Designing a minibinder against a Bacteroidota glyoxalase-family protein

The target is a glyoxalase/bleomycin resistance protein/dioxygenase from Bacteroidota, possibly a single domain of the full protein.

Target sequence: MNQLIIYLTFNGNCREAMSFYQACLGGELEFQTIGESPMAEQLPEKIKDFILHATLRNEHLLLMGTDMVGEQGLVKGNAMSILIECQNEAEIQVYYQLLSRGGRTTHPIESTFWGALFGGLTDKYGNNWLLHCAKNQRLTQVEAAN

The site spans several strands and the neighboring helices and loops. A 63-residue minibinder lays two helices across it.

Starting binder sequence: SEEGMTEEEREILAEIKKIVKGIIEWLREKFEKRGVDPEEIEMTLSIVRIKLMELLKRYMLNQ

Modelled complex:
């Protein structure tokens, strides 16, 4: 295995969704649309704004996105979640607040009995997220501030 | 229907294949100019080719 990549499918709102993830998570965001291709005039007007391919990249993540949905349509479920292992308590709180905007909480951020922080959400695009901050990361953050 | 496709439908499919090839070639050049990793380019174009074929069939053969 060379790499595992998260590939997200949207039904015409990929630009909005990936821009939202950039605002939440940071990174460099690139798009290619059907309409900006040299073949655009040969294609139906209603798909010209569709995202062929999008990438959101930073030091910690690579997300890819598309609006290209075939005749089978797009079905979203609850079986998959994207887990973020957060570096400190401030980061988990910020990501939780930002990613859940317009969506819903599945698990409010709480301490586990072993001192970690955990939370869960479904974002406004129907994608599921889990957020975790280990106890030693919380303690390391405090100590490293010295 | 015995074949499932009319001559008009076969002509549209051939046009779709030509369009997909043109878009793939354009994307490759664009990614190369941006210095995207060659293995990422090949993976991305492989995915885009399949998904774009399916999208264009949906929007151009269902009309």
């Amino acid at each position: 295995m060379n790499q595992l990549i998260i590939y997200l499918t949207f039904n015409g709102n990929c630009r909005e969704a990936m821009s939202f993830y950039q605002a939440c998570l940071g990174g460099e965001l690139e798009f290619q649309t059907i309409g900006e291709s040299p073949m655009a005039e040969q294609l139906p007007e209603k798909i010209k704004d569709f995202i062929l391919h999008a990438t959101l990249r930073n030091e910690h993540l690579l997300l890819m996105g598309t609006d290209m949905v075939g005749e089978q349509g797009l079905v979203k479920g609850n079986a998959m979640s994207i887990l973020i292992e957060c570096q400190n308590e401030a980061e988990i709180q910020v990501y939780y607040q930002l990613l859940s905007r317009g969506g819903r909480t599945t698990h409010p951020i709480e301490s586990t009995f072993w001192g970690a922080l955990f939370g869960g959400l479904t974002d406004k695009y129907g994608n599921n997220w889990l957020l975790h901050c280990a106890k030693n990361q919380r303690l390391t953050q405090v100590e490293a501030a010295n | 229907s015995e074949e499932g496709m009319t001559e008009e439908e076969r002509e549209i499919l051939a046009e779709i294949k030509k369009i997909v090839k043109g878009i793939i070639e354009w994307l490759r050049e664009k990614f190369e100019k941006r210095g995207v990793d060659p293995e990422e380019i090949e993976m991305t174009l492989s995915i885009v080719r399949i998904k774009l074929m399916e999208l264009l069939k949906r929007y151009m053969l269902n009309q």

All structures and outcomes here come from computation, and none from experiment. Each round alters the working design, the best so far, and is judged against it.

Round 1. Problem: The binder takes glycine in place of Glu54 and phenylalanine in place of Leu55, both on helix 2. Glu54 grazes target Gly70, while Leu55 rests against target Phe50 and Met68. What follows?

Solution: The pair is predicted to stabilize the complex and enters the working design. Phe55 keeps leucine's partners and adds target Ile47 and Val69, while Gly54 skims the target loop from Val69 to Glu71. The ring probably fills this hydrophobic patch better, although neither substitution is tested alone.

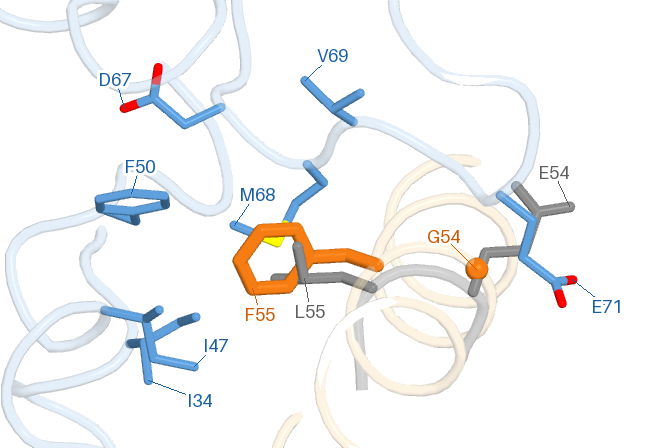
Phenylalanine in place of Leu55 and glycine in place of Glu54, with old side chains gray, new ones orange, and target residues including Ile47, Phe50 and Met68 blue. These views use one predicted model apiece and draw its polar contacts as dashes; some don't hold up in repeat predictions, and the text doesn't count them.

Round 2. Problem: On helix 1, Ile23 touches target Met39 and Leu52, and Phe31 touches target Gln32. What comes of valine in place of Ile23 and leucine in place of Phe31?

Solution: Predicted stability is about the same, so the working design stands. Val23 retains both partners, while Leu31 only brushes Gln32, suggesting that the ring at 31 contributes little.

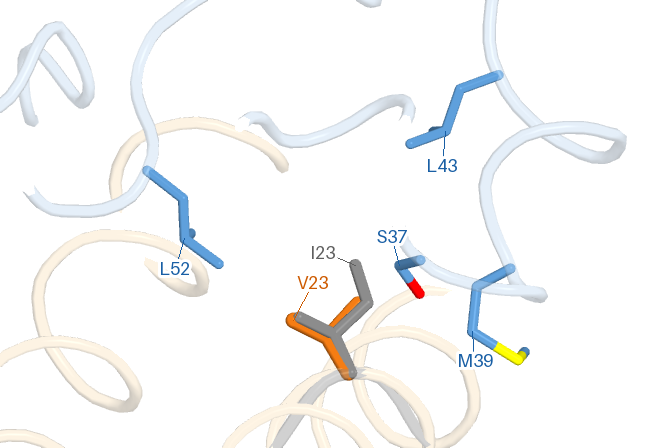
Valine in place of Ile23, beside target Met39 and Leu52.

Round 3. Problem: Binder Thr44 lies against target His53, and binder Lys51 against target Tyr7 and Met68. How does the design fare with asparagine in place of Thr44 and threonine in place of Lys51?

Solution: The prediction hardly moves, and neither is kept. Asn44 adds a hydrogen bond to His53, Thr51 keeps Met68 but loses Tyr7, and binder Leu52 also reaches Met68. These changes may cancel, or each may matter little.

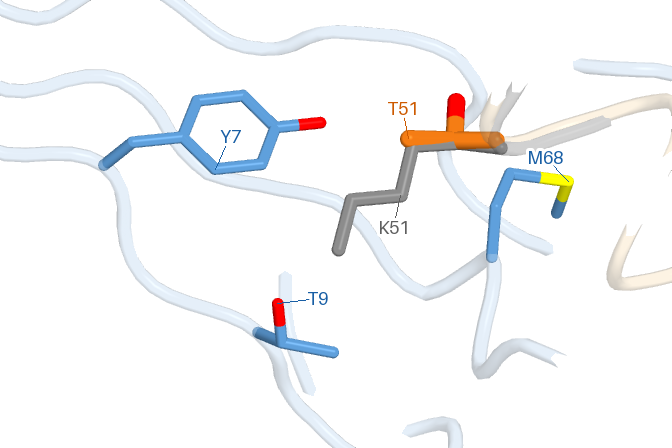
Threonine in place of Lys51, near target Tyr7, Thr9 and Met68.

Round 4. Problem: Consider proline in place of Glu7, tryptophan in place of Glu15, methionine in place of Ile23 and isoleucine in place of Thr44. Glu7 has no steady partner, Glu15 grazes target Gln42, Ile23 meets target Met39 and Leu52, and Thr44 meets target His53. What is the net effect?

Solution: Together they are predicted to stabilize the complex, and all four carry forward. Trp15 hydrogen-bonds to Gln42 and lies against it and target Leu43. Met23 trades target Leu52 for Ile34 and Ser37, Ile44 adds target Met64, and Pro7 stays off the interface. Elsewhere, binder Lys57 gains a salt bridge to target Glu71. Burying more nonpolar surface plausibly helps, but no single substitution can claim the gain.

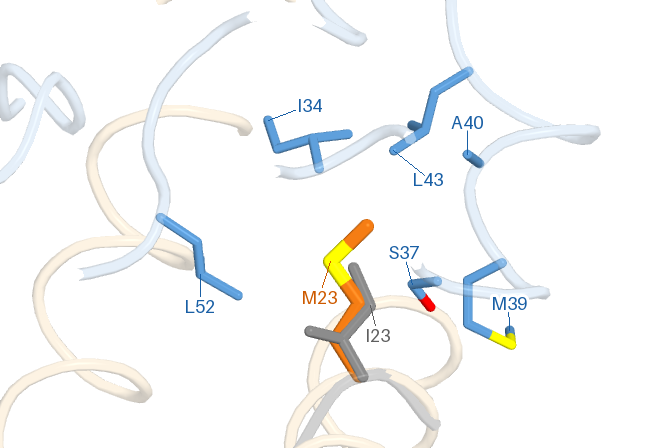
Methionine in place of Ile23, among target Ile34, Ser37, Met39 and Leu52.

Round 5. Problem: Binder Lys30 touches target Gln32 and forms a salt bridge with target Glu36, while Phe55 sits against target Ile47, Phe50 and Met68. What about valine in place of Lys30 and tyrosine in place of Phe55?

Solution: The complex is predicted to be about as stable as before, and the working design is unchanged. Val30 loses the bridge, and Trp15 its hydrogen bond. Tyr55 holds the same patch and adds target Val69. A similar ring seems acceptable at 55, and the bridge may be dispensable, unless the effects offset.

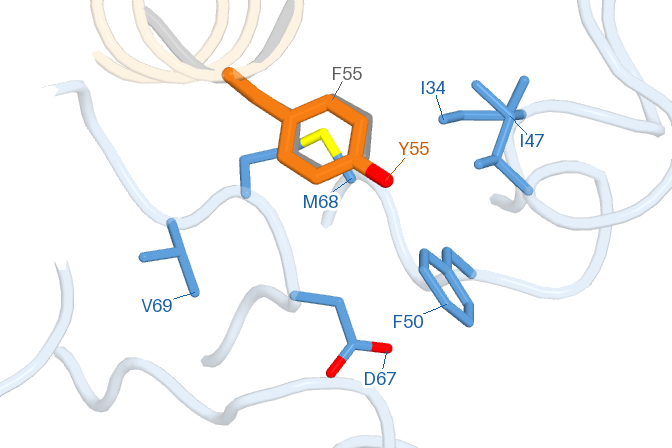
Tyrosine in place of Phe55, with target Ile47, Phe50, Met68 and Val69.

Round 6. Problem: Binder Glu42 makes no lasting target contact, and Met60, near the end of helix 2, touches target Pro44. What happens with lysine in place of Glu42 and phenylalanine in place of Met60?

Solution: This combination is predicted to stabilize the complex, and both substitutions join the working design. Phe60 covers target Leu43 as well as Pro44, while Lys42 finds no partner. A broad ring on two nonpolar loop residues is the likelier explanation, though the charge reversal could contribute.

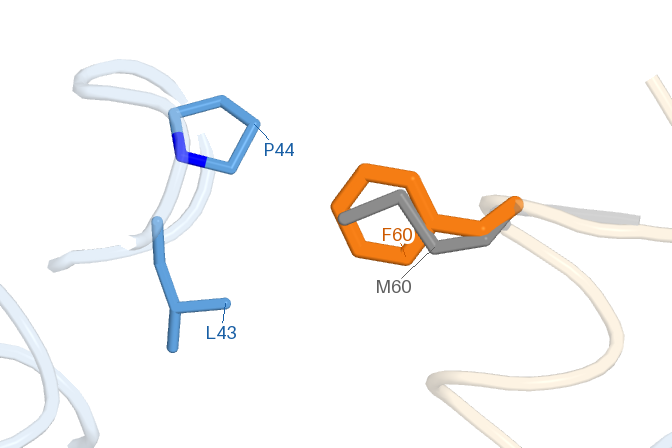
Phenylalanine in place of Met60, beside target Leu43 and Pro44.

Round 7. Problem: On helix 1, Ile19 nestles against target Met39, Gln42 and Leu43, and Gly22 scarcely reaches Met39. What do histidine in place of Ile19 and tryptophan in place of Gly22 do?

Solution: They are predicted to destabilize the complex and are dropped. His19 hydrogen-bonds to Gln42 and Trp22 leans on Met39, but binder positions 15, 19 and 60 all lose target Leu43. The new contacts probably fail to repay the lost packing around that leucine.

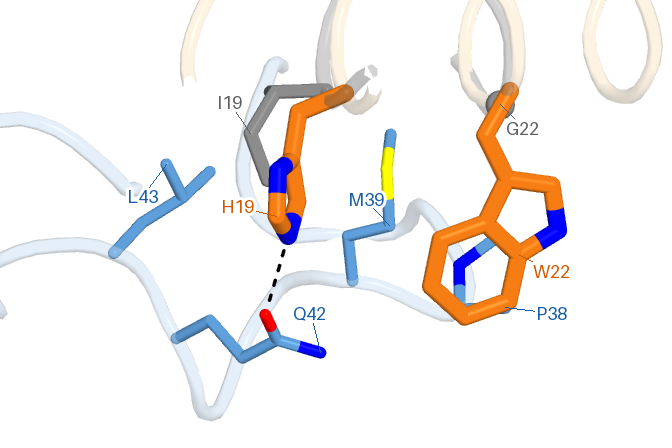
Histidine in place of Ile19 and tryptophan in place of Gly22, near target Met39, Gln42 and Leu43.

Round 8. Problem: Met23 contacts target Ile34, Ser37 and Met39, and Phe55 contacts target Ile47, Phe50 and Met68. Where do asparagine in place of Met23 and valine in place of Phe55 lead?

Solution: The pair is predicted to destabilize the complex greatly, so the working design stays. Asn23 offers only a hydrogen bond to Ser37, and Val55 retains only Met68. Both helices give up hydrophobic packing at once, which likely explains the size of the loss.

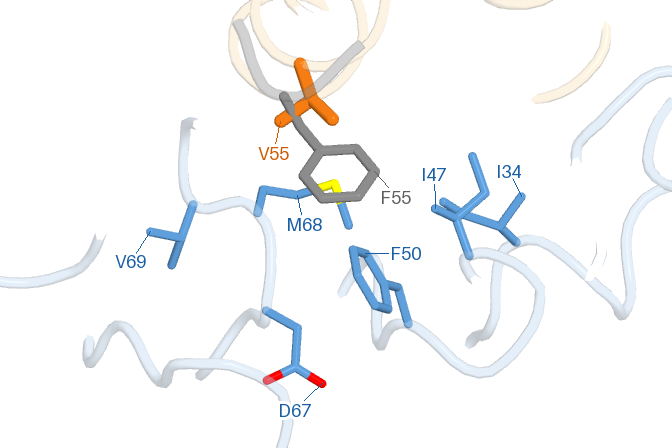
Valine in place of Phe55, with target Ile47, Phe50 and Met68.

Round 9. Problem: Take leucine in place of Trp15, isoleucine in place of Met23, glutamate in place of Gly54 and methionine in place of Phe60. Trp15 engages target Gln42 and Leu43; Met23, target Ile34, Ser37 and Met39; and Phe60, target Leu43 and Pro44. Gly54 skims the loop around target Gly70. How does the complex respond?

Solution: The set is predicted to destabilize it and is discarded. Leu15 merely grazes Gln42, Ile23 exchanges target Ile34 for Leu52, and Met60 misses Pro44. Glu54 sits near target Glu71, whose salt bridge to binder Lys57 disappears. Reduced packing and repulsion between the glutamates may both contribute.

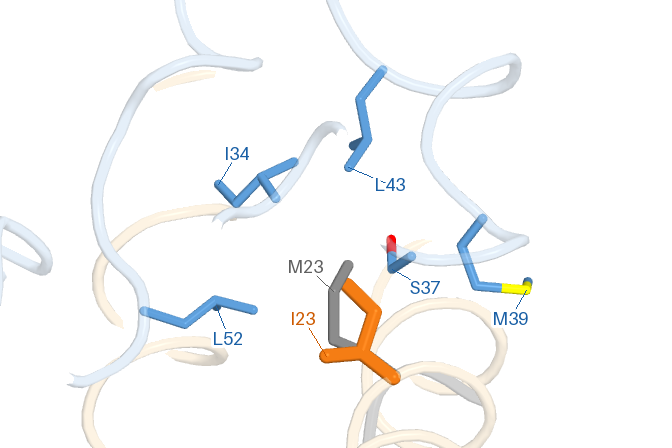
Isoleucine in place of Met23, among target Ile34, Ser37, Met39 and Leu52.

Round 10. Problem: Now try tyrosine in place of Met23, lysine in place of Arg34, arginine in place of Met43 and tryptophan in place of Phe55. Met23 and Phe55 occupy their patches around target Met39 and Phe50, respectively. Binder Arg34 pairs with target Glu30, and binder Met43 touches target Ile5 and Met64. What results?

Solution: These substitutions are predicted to destabilize the complex, and none survives. Tyr23 and Trp55 both reach more of the target, with Tyr23 hydrogen-bonding to the backbone of target Ile34. However, Lys34 loses the salt bridge, Arg43 loses Met64, and binder Ile19 slips off target Leu43. The larger rings may displace their neighbors, and arginine may suit a nonpolar spot poorly.

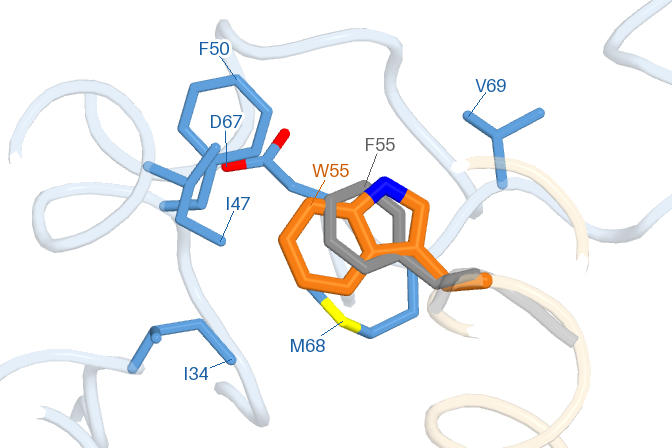
Tryptophan in place of Phe55, with target Ile34, Ile47, Phe50 and Met68.

Round 11. Problem: Suppose the binder has arginine in place of each of Lys30, Lys51 and Phe60, and proline in place of Gly54. Lys30 meets target Gln32 and Glu36; Lys51, target Tyr7 and Met68; and Phe60, target Leu43 and Pro44. Gly54 brushes the loop around target Gly70. What should we expect?

Solution: The changes are predicted to destabilize the complex and are set aside. Arg30 preserves lysine's contacts, and Arg51 leaves Tyr7 but hydrogen-bonds to target Thr9 and the Met68 backbone. Arg60 has no steady partner, and binder Lys57 loses its salt bridge. Likely costs are the missing ring at 60 and a proline disturbing helix 2.

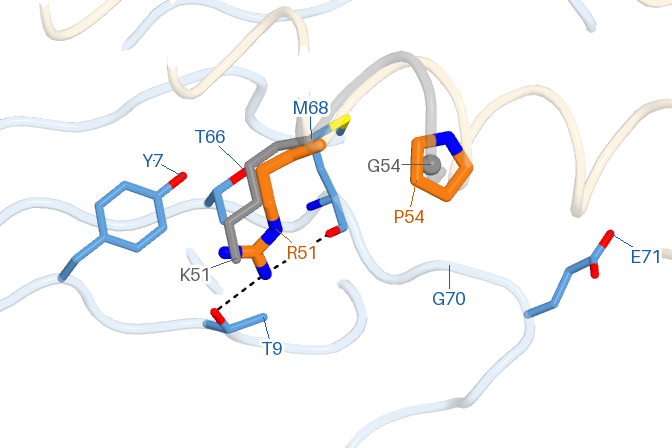
Arginine in place of Lys51 and proline in place of Gly54, near target Tyr7, Thr9, Met68 and Glu71.

Round 12. Problem: Binder Lys30 and Phe31 touch target Gln32, with Lys30 also bridging to Glu36. Binder Ile47 touches target Tyr7, and binder Leu52 touches the target's own Leu52. What of phenylalanine in place of Lys30, alanine in place of Phe31, valine in place of Ile47 and glutamate in place of Leu52?

Solution: The group is predicted to destabilize the complex, leaving the working design as it is. Phe30 keeps Gln32 without the bridge, Ala31 loses contact, and Val47 keeps Tyr7. Glu52 lies against target Leu52 and Met68. Placing a charge among those nonpolar side chains is plausibly costly, though the helix 1 losses may also count.

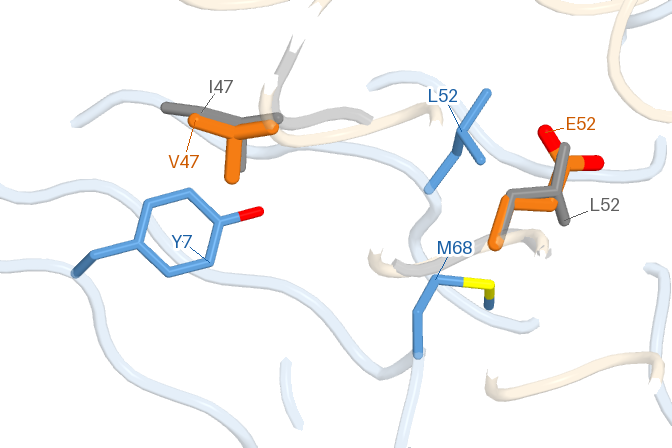
Glutamate in place of binder Leu52 and valine in place of binder Ile47, with target Tyr7, Leu52 and Met68.

Round 13. Problem: The binder receives arginine in place of Lys30, leucine in place of Ile47, glutamate in place of Lys51 and glutamine in place of Arg58. Lys30 contacts target Gln32 and Glu36; Ile47, target Tyr7; Lys51, target Tyr7 and Met68; and Arg58, target Gly70 and Glu71. Which way does this go?

Solution: The four are predicted to destabilize the complex and are not retained. Each keeps its partners, and Arg30 adds a hydrogen bond to Gln32, so the contacts explain little. One possibility is that helix 2 becomes less positive near acidic target Asp67 and Glu71.

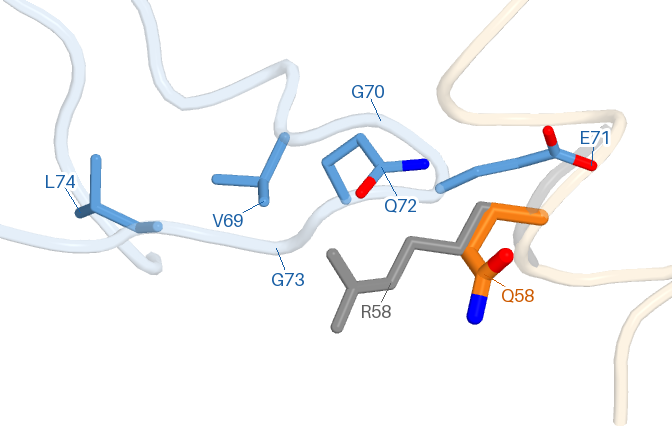
Glutamine in place of Arg58, beside target Val69, Gly70 and Glu71.

Round 14. Problem: Binder Lys18 grazes target Met39, while Met23 lies against target Ile34, Ser37 and Met39. What follows from phenylalanine in place of Lys18 and tryptophan in place of Met23?

Solution: The two rings are predicted to destabilize the complex, and both are dropped. Phe18 settles on Met39. Trp23 leaves Met39, adds target Glu36 and Leu52, and hydrogen-bonds to the Ile34 backbone. Meanwhile, binder Ile19, Lys30 and Ile44 each lose packing, suggesting, as in round 10, that bulk at 23 disturbs the wider fit.

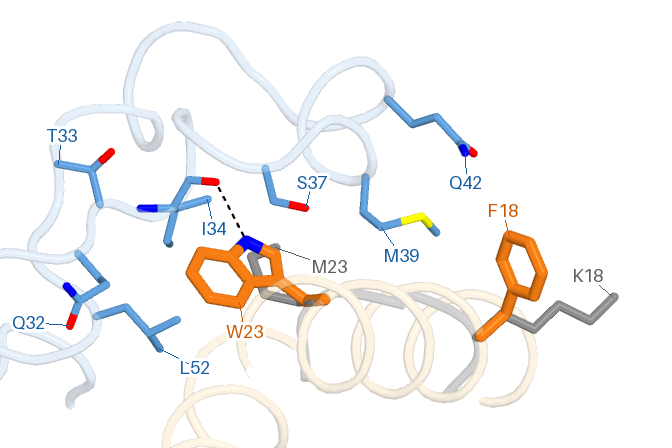
Tryptophan in place of Met23 and phenylalanine in place of Lys18, near target Ile34, Ser37, Met39 and Leu52.

Round 15. Problem: Binder Arg34 forms a salt bridge with target Glu30, and binder Ile47 rests on target Tyr7. How do lysine in place of Arg34 and valine in place of Ile47 fare?

Solution: No appreciable change in stability is predicted, and the working design holds. Lys34 maintains the bridge and Val47 still meets Tyr7, so these conservative substitutions appear to do the same jobs.

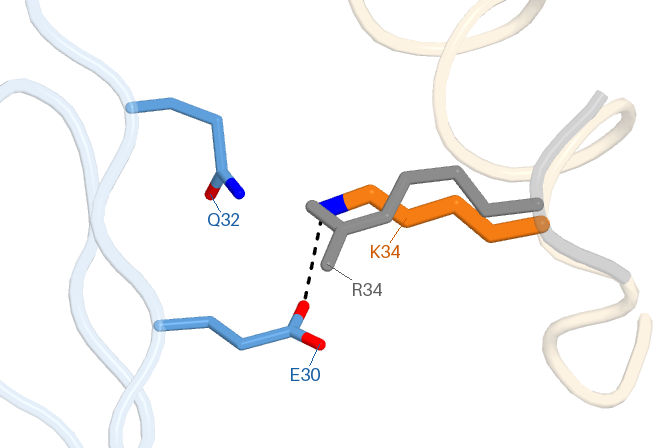
Lysine in place of Arg34, with target Glu30 and Gln32.

Round 16. Problem: Binder Leu52 contacts target Leu52, while binder Asn62 has no steady partner. What is the effect of histidine in place of Leu52 and aspartate in place of Asn62?

Solution: This pair is predicted to destabilize the complex and is left out. His52 touches target Ile34, Leu52 and Met68, while binder Met23 loses Ile34. Asp62 remains unengaged. As in round 12, a polar side chain at 52 seems ill suited to its surroundings, though the added charge at 62 could matter.

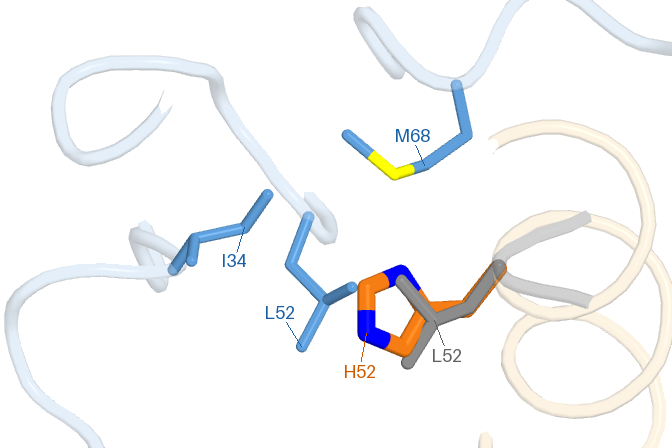
Histidine in place of binder Leu52, among target Ile34, Leu52 and Met68.

Round 17. Problem: Phe31 lies on target Gln32, and Ile44 on target His53 and Met64. What happens with leucine in place of Phe31 and threonine in place of Ile44?

Solution: Predicted stability stays roughly level, and neither is adopted. Leu31 only brushes Gln32, and Thr44 keeps His53 but loses Met64, which binder Glu40 picks up. This suggests that isoleucine at 44 is a minor part of the gain in round 4.

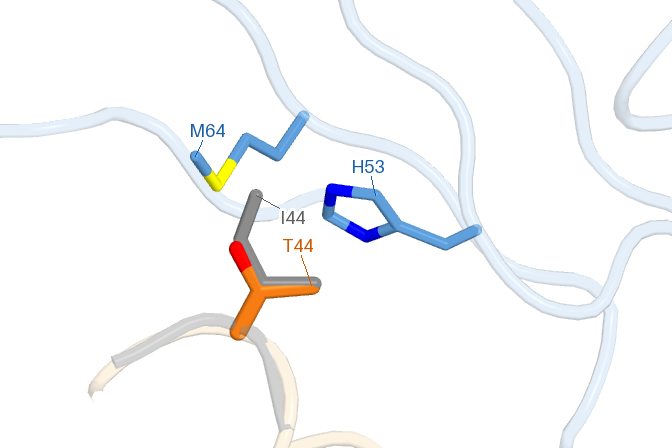
Threonine in place of Ile44, beside target His53 and Met64.

The best design overall is the working design from round 6, which combines the substitutions of rounds 1, 4 and 6. It is predicted to form a far more stable complex than the starting binder, and its interface is modelled with confidence.

Final binder sequence: SEEGMTPEEREILAWIKKIVKGMIEWLREKFEKRGVDPEEIKMILSIVRIKLMGFLKRYFLNQ

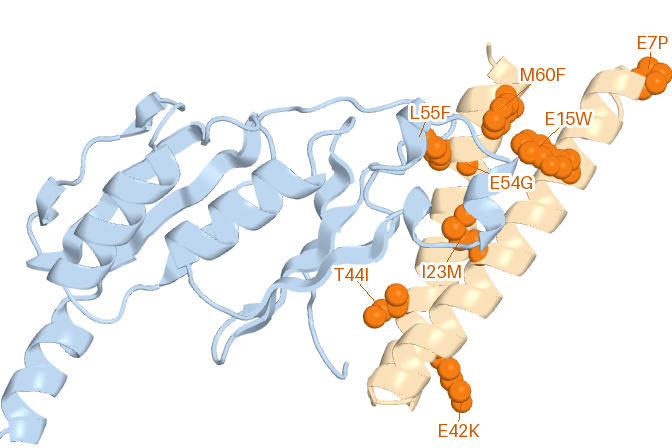
The whole final complex, with the target pale blue, the binder pale orange, and side chains that differ from the start as orange spheres.

What, then, does this target want? With the caution that substitutions always arrive in groups, the predictions favor hydrophobic side chains of fitting size. On helix 1, these are tryptophan at 15 and isoleucine at 19 around target Gln42 and Leu43, and flexible methionine at 23 against target Ile34 and Met39. On helix 2, they are leucine at 52, phenylalanine or perhaps tyrosine at 55 against target Ile47, Phe50 and Met68, and phenylalanine at 60 over target Leu43 and Pro44.

Around that core, the predictions favor glycine at 54 and positive charge near the target's Glu71 loop, while binder positions 30, 31, 34, 44 and 47 tolerate some variation. They disfavor designs with polar residues at 19, 52 or 60, asparagine or large rings at 23, valine or tryptophan at 55, glutamate at 51, or glutamate or proline at 54. Extra hydrogen bonds do not appear to make up for disturbed hydrophobic packing.